# Side-chain swaps in a minibinder against an AcrR-family regulator

The target was a bacterial DNA-binding transcriptional regulator of the AcrR family, possibly a single domain of the full protein. Its binding site ran across helices and neighboring loops, mixing small and hydrophobic residues with acidic and basic ones.

Target sequence: MARRISERADLLPVLGEIFRDYGFEAASLSVIGERTGLGKGSLYHFFPGGKEEMAKAVLDEIGSWFENEVFRPLREDGDAAAAIEAMLVAVDGYFRSGRRICLVGALALADSRERFAAQIAGYFAAWQDALAGALARSGQADPDGLAEEILALIQGGLVLARARDEAVIFTRLLARLRLRLQPAG

Starting minibinder, 89 residues: GEVSEEHIAKYLKLILENAEDGETMFRMFKGVLEFLQERNGDSEDPVIQEVIGKMEEFVEKAKEDPNISVEELIAVIKELIAILEEALA

Backbone model:
Amino acid sequence: MARRISERADLLPVLGEIFRDYGFEAASLSVIGERTGLGKGSLYHFFPGGKEEMAKAVLDEIGSWFENEVFRPLREDGDAAAAIEAMLVAVDGYFRSGRRICLVGALALADSRERFAAQIAGYFAAWQDALAGALARSGQADPDGLAEEILALIQGGLVLARARDEAVIFTRLLARLRLRLQPAG
Amino acid sequence: GEVSEEHIAKYLKLILENAEDGETMFRMFKGVLEFLQERNGDSEDPVIQEVIGKMEEFVEKAKEDPNISVEELIAVIKELIAILEEALA
Repeated sequence: MARRISERADLLPVLGEIFRDYGFEAASLSVIGERTGLGKGSLYHFFPGGKEEMAKAVLDEIGSWFENEVFRPLREDGDAAAAIEAMLVAVDGYFRSGRRICLVGALALADSRERFAAQIAGYFAAWQDALAGALARSGQADPDGLAEEILALIQGGLVLARARDEAVIFTRLLARLRLRLQPAG
Repeated sequence: GEVSEEHIAKYLKLILENAEDGETMFRMFKGVLEFLQERNGDSEDPVIQEVIGKMEEFVEKAKEDPNISVEELIAVIKELIAILEEALA
């Protein structure tokens, strides 16, 4: 189904996939134009700051989605363990059960990380802080350390799934995580 | 303990909203079932027991049928959400 492009927000999903596919540096305006169906004039109309502004807007959208769907529930839900499960469900779906890489993570490791340093650091800090708070409220030992480990697991699972072309690696890691987080009984 | 009917409905809605294909949807569905079996397996809430039972039934049916229909999975998830929303109304 063809998408109607009438606002810059309409472009953000496709721009996100372009940056995941090519990386920031290799995603030329020519590639972006081809994938979006827009000429350079239209692209600059929506994003006067060019490719860097496009990437910042994509990161803003990702950050907003995770804040609303993951971080805020982790901070605010009265049932912290249920909020952690909601995080796992949201993460599983968002990353297509291991078939979609984390753009924020990819940018953190790329030559372009300095362009987006505040957004990248803020994203992972917010996630780690929200998760640590929920882990503490759910009674988990060493909640700061465990939050860091879980974030590393999610990122590493996506890397391994992509690197080995085996999405099931990610879903198995999430299943093991669920088991680790079960109450001791 | 137990997670609420409201949280279960949220998990099921997250599956519908975020799964882009049947394989993803089914894997997410199984993950939620495993979590509910641990947290709510002994629930005295008849609505929760019905939801878990229907999820278990679908997963067992899927083991017998390797060509699981995305449409069947979507229908089960929507039915479960409707059951939960009725109980919460």

All structures and changes in binding described here came from a computer model's assessment of each interface, not from measurements. Each trial altered the baseline, meaning the best design up to that point, and was compared with it.

## Trial 1: H7S

The binder's H7, in helix 1, hydrogen-bonded to the target's D77 and rested against both D77 and A82. Carrying H7S, the binder was predicted to be greatly impaired in binding, and the swap was dropped. The variant could not be placed reliably on the target. Serine was probably too short to replace the histidine ring's contacts.

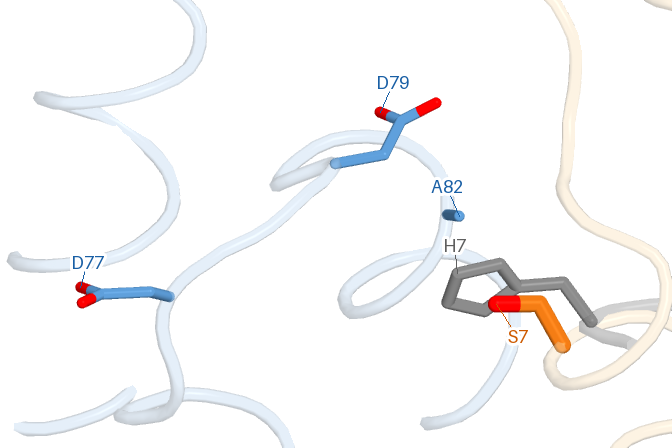
H7S, with the old side chain in gray, the new one in orange, and the target's D77, D79 and A82 in blue. In every panel, a dashed line is a polar contact in that particular model; the text follows the consensus of the predictions, so the two can differ.

## Trial 2: E23W

In binder helix 2, E23 only grazed the target's R99. E23W was judged likely to be detrimental to binding, so the baseline stood. No dependable arrangement emerged, but a bulky, neutral tryptophan may have removed a useful attraction to the arginine.

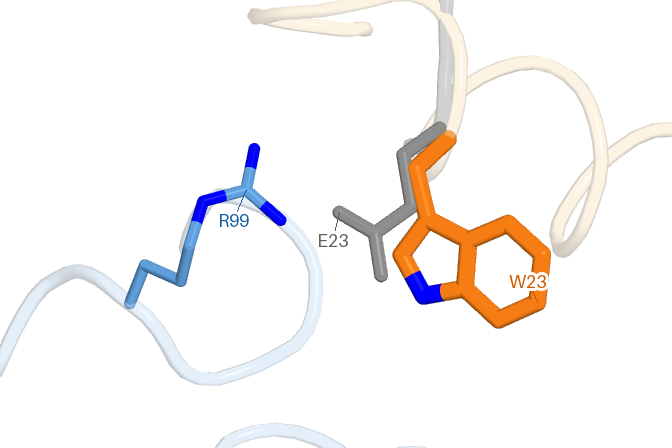
E23W near the target's R99, with the variant laid onto the earlier design's pose.

## Trial 3: R27M and M28H

Both swaps fell in binder helix 2. R27 brushed the target's S97, V168 and T171, while M28 lay across its V89, D92 and G93. The variant's predicted affinity decreased sharply, and the pair was discarded. Its placement was uncertain. A rigid, polar histidine might fit that shallow surface less well than flexible methionine, although neither swap was tested alone.

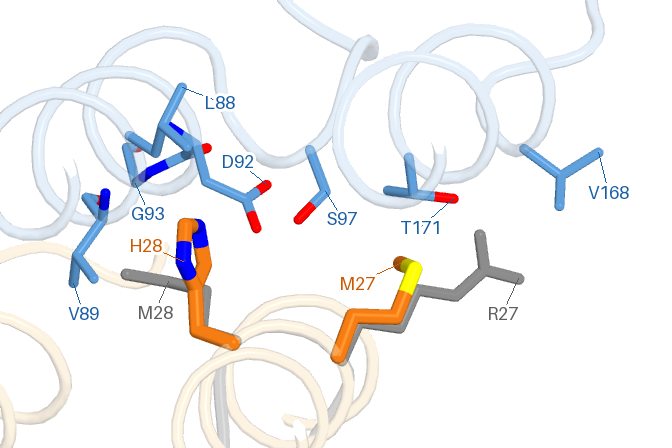
R27M and M28H laid onto the earlier design's pose, with target residues including V89, D92, G93, S97 and T171.

## Trial 4: R39Y

R39, late in binder helix 2, made only glancing contact with the target's A81. The prediction marked R39Y as strongly affinity-reducing, and arginine stayed. With no trustworthy complex to inspect, that faint original contact did not explain so large a loss.

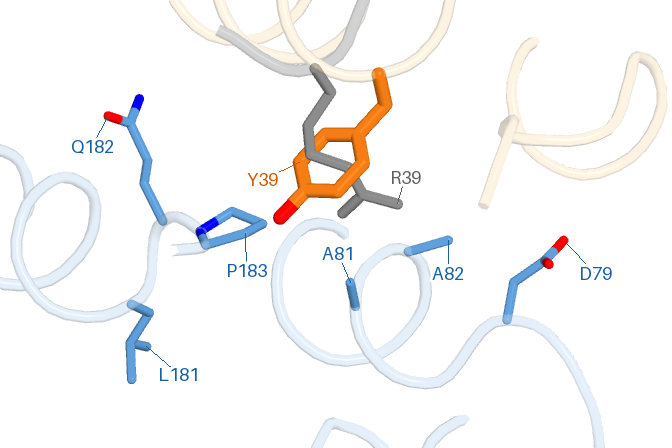
R39Y amid the target's D79, A81, A82, L181, Q182 and P183.

## Trial 5: E17K

E17, in binder helix 1, held its negative charge close to the target's E69, which was also negative. With E17K, the binder appeared in the model to bind more tightly, and this became the baseline.

K17 formed a salt bridge with E69, suggesting that repulsion had turned into attraction. Elsewhere, the binder's K10 gained a salt bridge to the target's D77, and its R27 settled against S97. Binder E20 stopped packing against the target's R96.

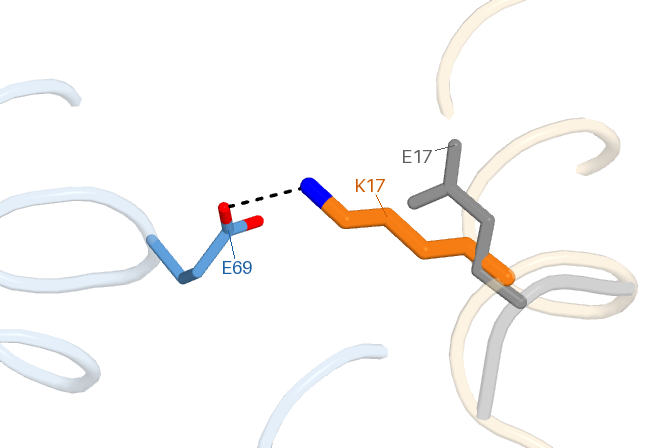
E17K beside the target's E69.

## Trial 6: E23R and R39K

In the new baseline's helix 2, E23 lay against the target's R99 and formed a salt bridge with it, while R39 leaned on the target's P183. Carrying E23R and R39K, the binder was severely impaired in predicted binding, and neither swap was kept.

The model gave no reliable placement. R23 would face another positive charge, and lysine lacks arginine's broad, flat tip, so either change could have contributed.

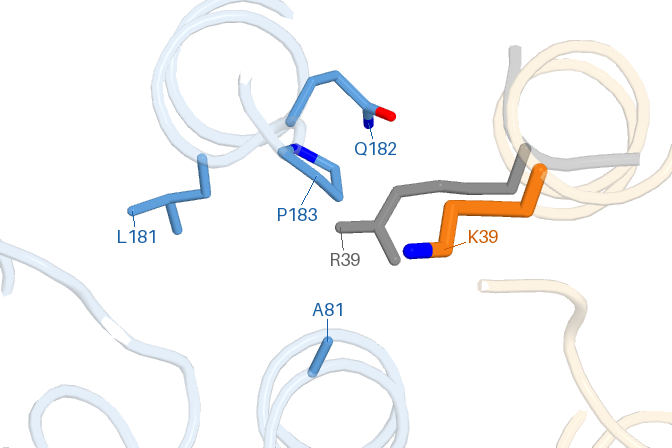
R39K with the target's A81, L181, Q182 and P183.

## Trial 7: Y11F

The binder's Y11, in helix 1, covered the target's E85, A86 and V89 and hydrogen-bonded to the backbone of A82. Y11F was expected to be detrimental to binding, so tyrosine remained.

F11 still touched A82, E85 and A86, but the hydrogen bond and the V89 contact were gone. Because these side chains differ only by a hydroxyl, that group probably helped to anchor and orient the ring.

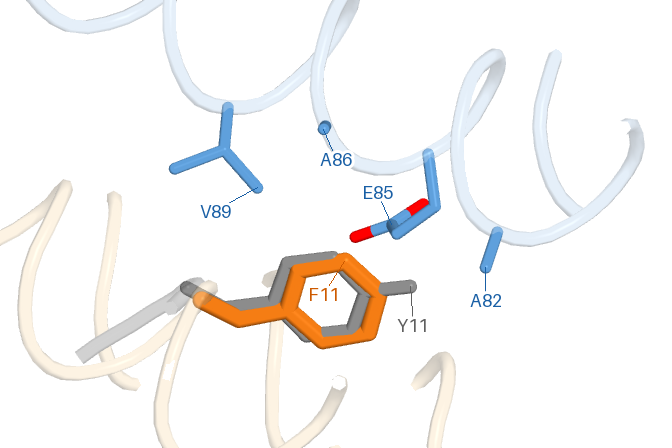
Y11F against the target's A82, E85, A86 and V89.

## Trial 8: I15F and V32M

The binder's I15, in helix 1, skimmed the target's V89, and V32, in helix 2, sat against it. The double variant's computed affinity fell steeply, leaving the baseline in place. Its contacts could not be established. Both replacements were larger and might have crowded V89 or the binder's own helices, but their effects could not be separated.

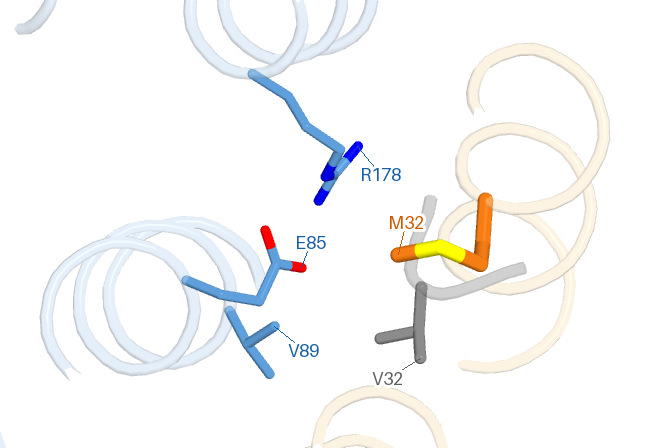
V32M with the target's E85, V89 and R178.

## Trial 9: R27Q

R27, in binder helix 2, now rested on the target's S97 and hydrogen-bonded to T171. R27Q came out of the prediction as strongly affinity-enhancing and was carried forward.

Q27 kept the S97 contact without the hydrogen bond. The binder's T24 also gained contact with the target's G93, and its E38 with L179. A shorter, neutral side chain may have let the helix settle better along this arginine-rich surface.

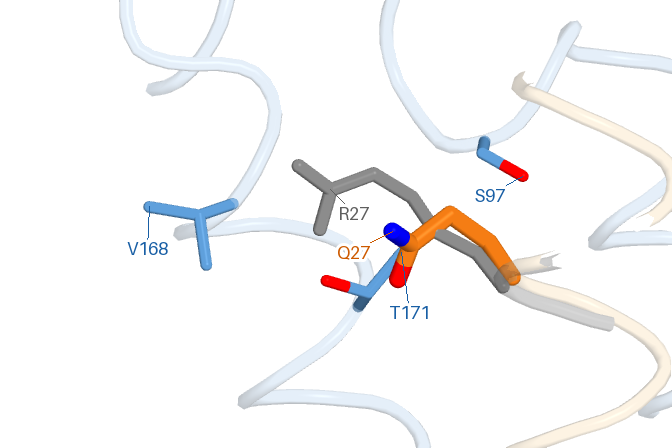
R27Q near the target's S97, V168 and T171.

## Trial 10: R39A

The binder's R39 still lay against P183 in a target loop. With R39A, the modelled binder appeared to bind far less tightly, and the swap was set aside.

A39 only brushed the target's L179 and Q182, and binder T24 lost its contact with the target's G93. Since tyrosine had also fared badly here, arginine's particular reach or charge probably mattered more than bulk alone.

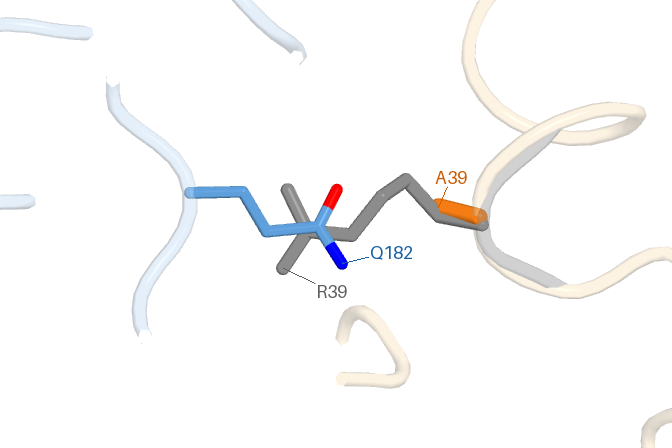
R39A near the target's Q182, with the old binder laid onto the new pose.

## Trial 11: G31Q and F35A

In binder helix 2, G31 lightly touched the target's E85 and R178, and F35 pressed against the same residues. Carrying G31Q and F35A, the binder was predicted to be heavily impaired in binding, so both were dropped.

No clear binding geometry emerged. Glutamine may have needed room that glycine had left free, or alanine may have given up important ring contacts. This trial could not distinguish the two.

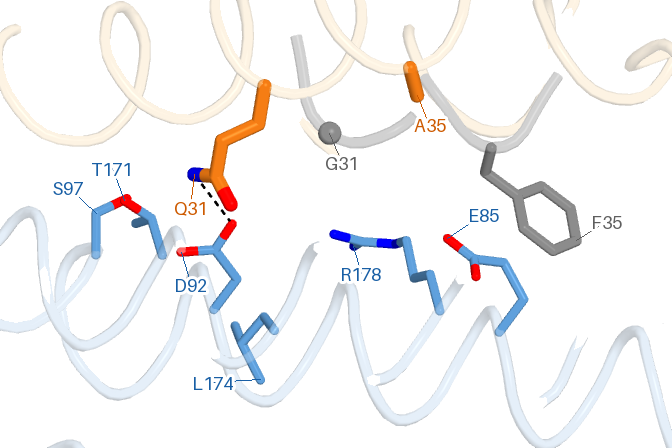
G31Q and F35A with the target's E85, D92, S97, T171, L174 and R178.

## Trial 12: E34L and D42N

E34, in binder helix 2, scarcely reached the target's A175, while D42, in a binder loop, had no lasting target contact. Together, E34L and D42N were predicted to be beneficial for binding, and both joined the baseline.

L34 nestled against A175, whereas N42 still made no consistent contact. The binder's V3 and Y11 gained packing against the target's A82, and its E20 against R96. Meanwhile, binder H7 lost contact with the target's D79, and binder F35 with R178. Leucine plausibly suited the nonpolar alanine better than glutamate had, but each swap also removed a negative charge, and neither could be credited alone.

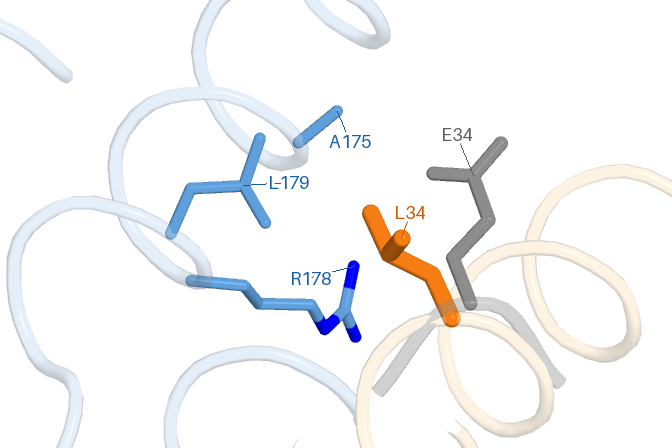
E34L beside the target's A175, R178 and L179.

## Trial 13: F35I

The ring of F35, in binder helix 2, still lay on the target's E85. The F35I variant's predicted affinity decreased greatly, and phenylalanine was retained. The complex was too uncertain to read. Isoleucine is also hydrophobic, so the result suggested a need for the ring's length or flat shape.

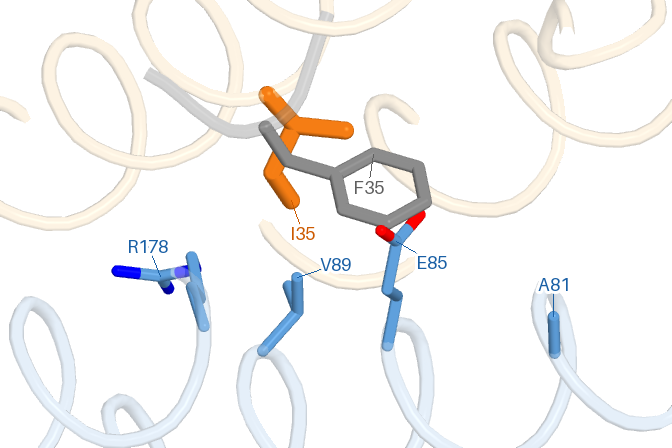
F35I among the target's A81, E85, V89 and R178.

## Trial 14: T24E

Early in binder helix 2, T24 fitted against the target's G93 and R96 and hydrogen-bonded to R99. The computed verdict on T24E was strongly affinity-reducing, and the baseline held.

The variant had no well-defined position on the target. Nearby arginines might seem to welcome glutamate, but its longer, charged side chain probably did not fit so close to G93.

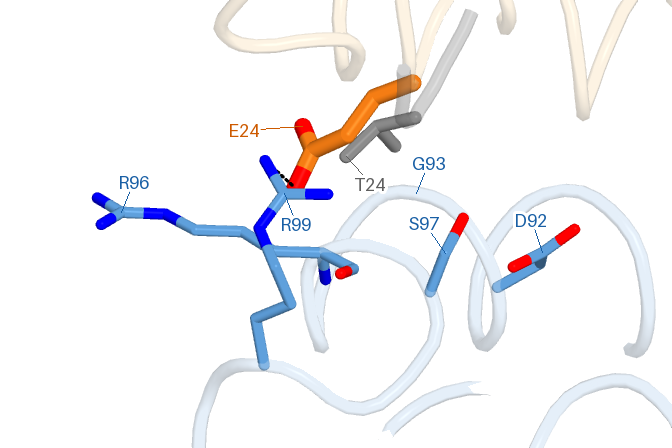
T24E with the target's D92, G93, R96, S97 and R99.

## Trial 15: L14V

L14, in binder helix 1, touched the target's A86 and V89. With L14V, the binder appeared in the prediction to bind about as tightly, and the swap was not adopted.

V14 kept V89 but no longer reached A86, and binder Y11 lost its packing against the target's A82. The smaller hydrophobic side chain apparently covered enough of the patch.

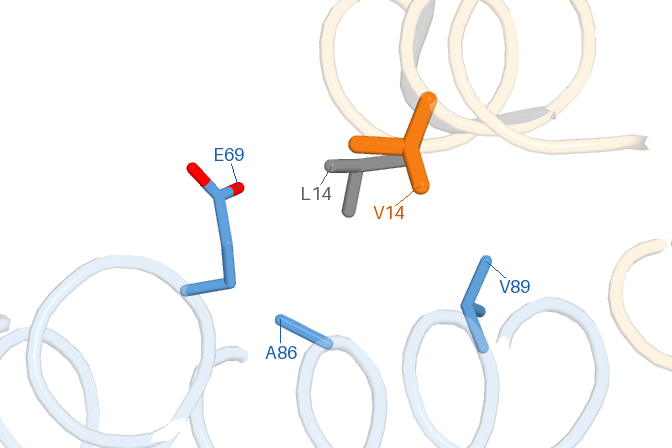
L14V near the target's E69, A86 and V89.

## Trial 16: G1Y

G1, in the loop at the binder's N-terminus, just skirted the target's P183. Carrying G1Y, the binder was essentially unchanged in predicted binding, so glycine stayed. Y1 found no stable partner on the target, which probably explained why the added ring mattered so little.

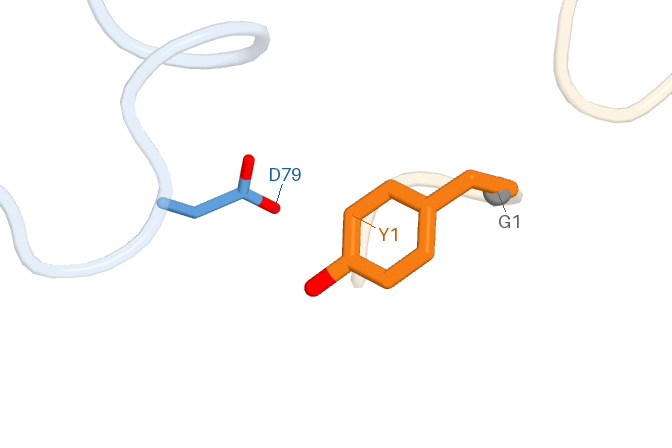
G1Y with the target's D79.

## Trial 17: F35E

This swap replaced the binder's F35, resting on the target's E85, with glutamate. F35E was predicted to be highly detrimental to binding and was not kept. No reliable contacts could be assigned. Losing the ring was the likely problem, as with isoleucine, perhaps compounded by repulsion from E85.

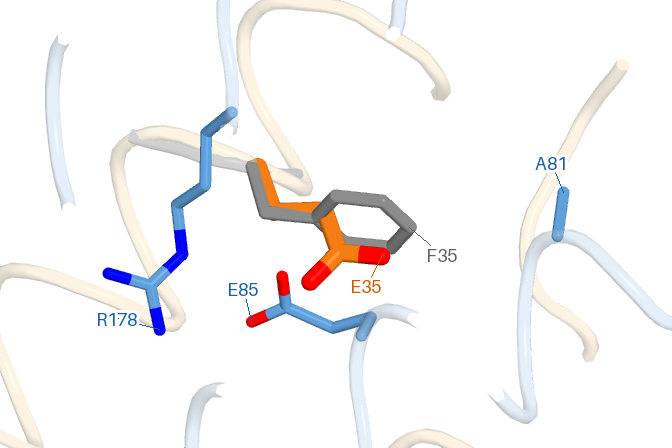
F35E laid onto the earlier design's pose, with the target's A81, E85 and R178.

## The final design: E17K, R27Q, E34L and D42N

The best design overall was the one from trial 12. With these four swaps, it was predicted to bind far better than the start, and its interface was modelled with confidence.

Final sequence: GEVSEEHIAKYLKLILKNAEDGETMFQMFKGVLLFLQERNGNSEDPVIQEVIGKMEEFVEKAKEDPNISVEELIAVIKELIAILEEALA

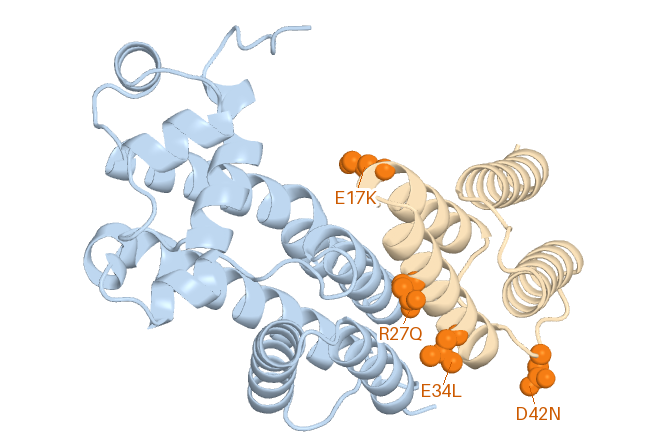
The whole final complex, with the target in pale blue, the binder in pale orange, and the side chains changed by E17K, R27Q, E34L and D42N as orange spheres.

## What this target wants from a binder

Along binder helix 1, the predictions favored side chains that combined packing with hydrogen bonding: histidine at 7 against the target's D77, and tyrosine at 11 reaching the backbone of A82. Position 14 accepted either leucine or valine over the target's V89. Position 17 did better with a positive charge facing the target's E69.

Around the target's R96, R99 and R100, the favored design placed the acidic binder residues E20, D21 and E23. Charge matching had limits, however, since compact threonine was much preferred to glutamate at binder position 24. At 27, neutral glutamine far outperformed arginine.

Farther along binder helix 2, the predictions favored a phenylalanine ring at 35, over the target's E85, and arginine at 39, beside P183. Methionine at 28, glycine at 31, valine at 32 and leucine at 34 also belonged to the best design, as did asparagine in the loop at 42, although the evidence for each came only from paired swaps.

The changes to avoid, by these predictions, were stripping the hydrogen-bonding hydroxyl from binder position 11, shrinking 7, 35 or 39, and facing a target charge with a like charge. Extra bulk was no shortcut either: new aromatic rings lowered predicted binding at 23 and 39 and added nothing at the N-terminus.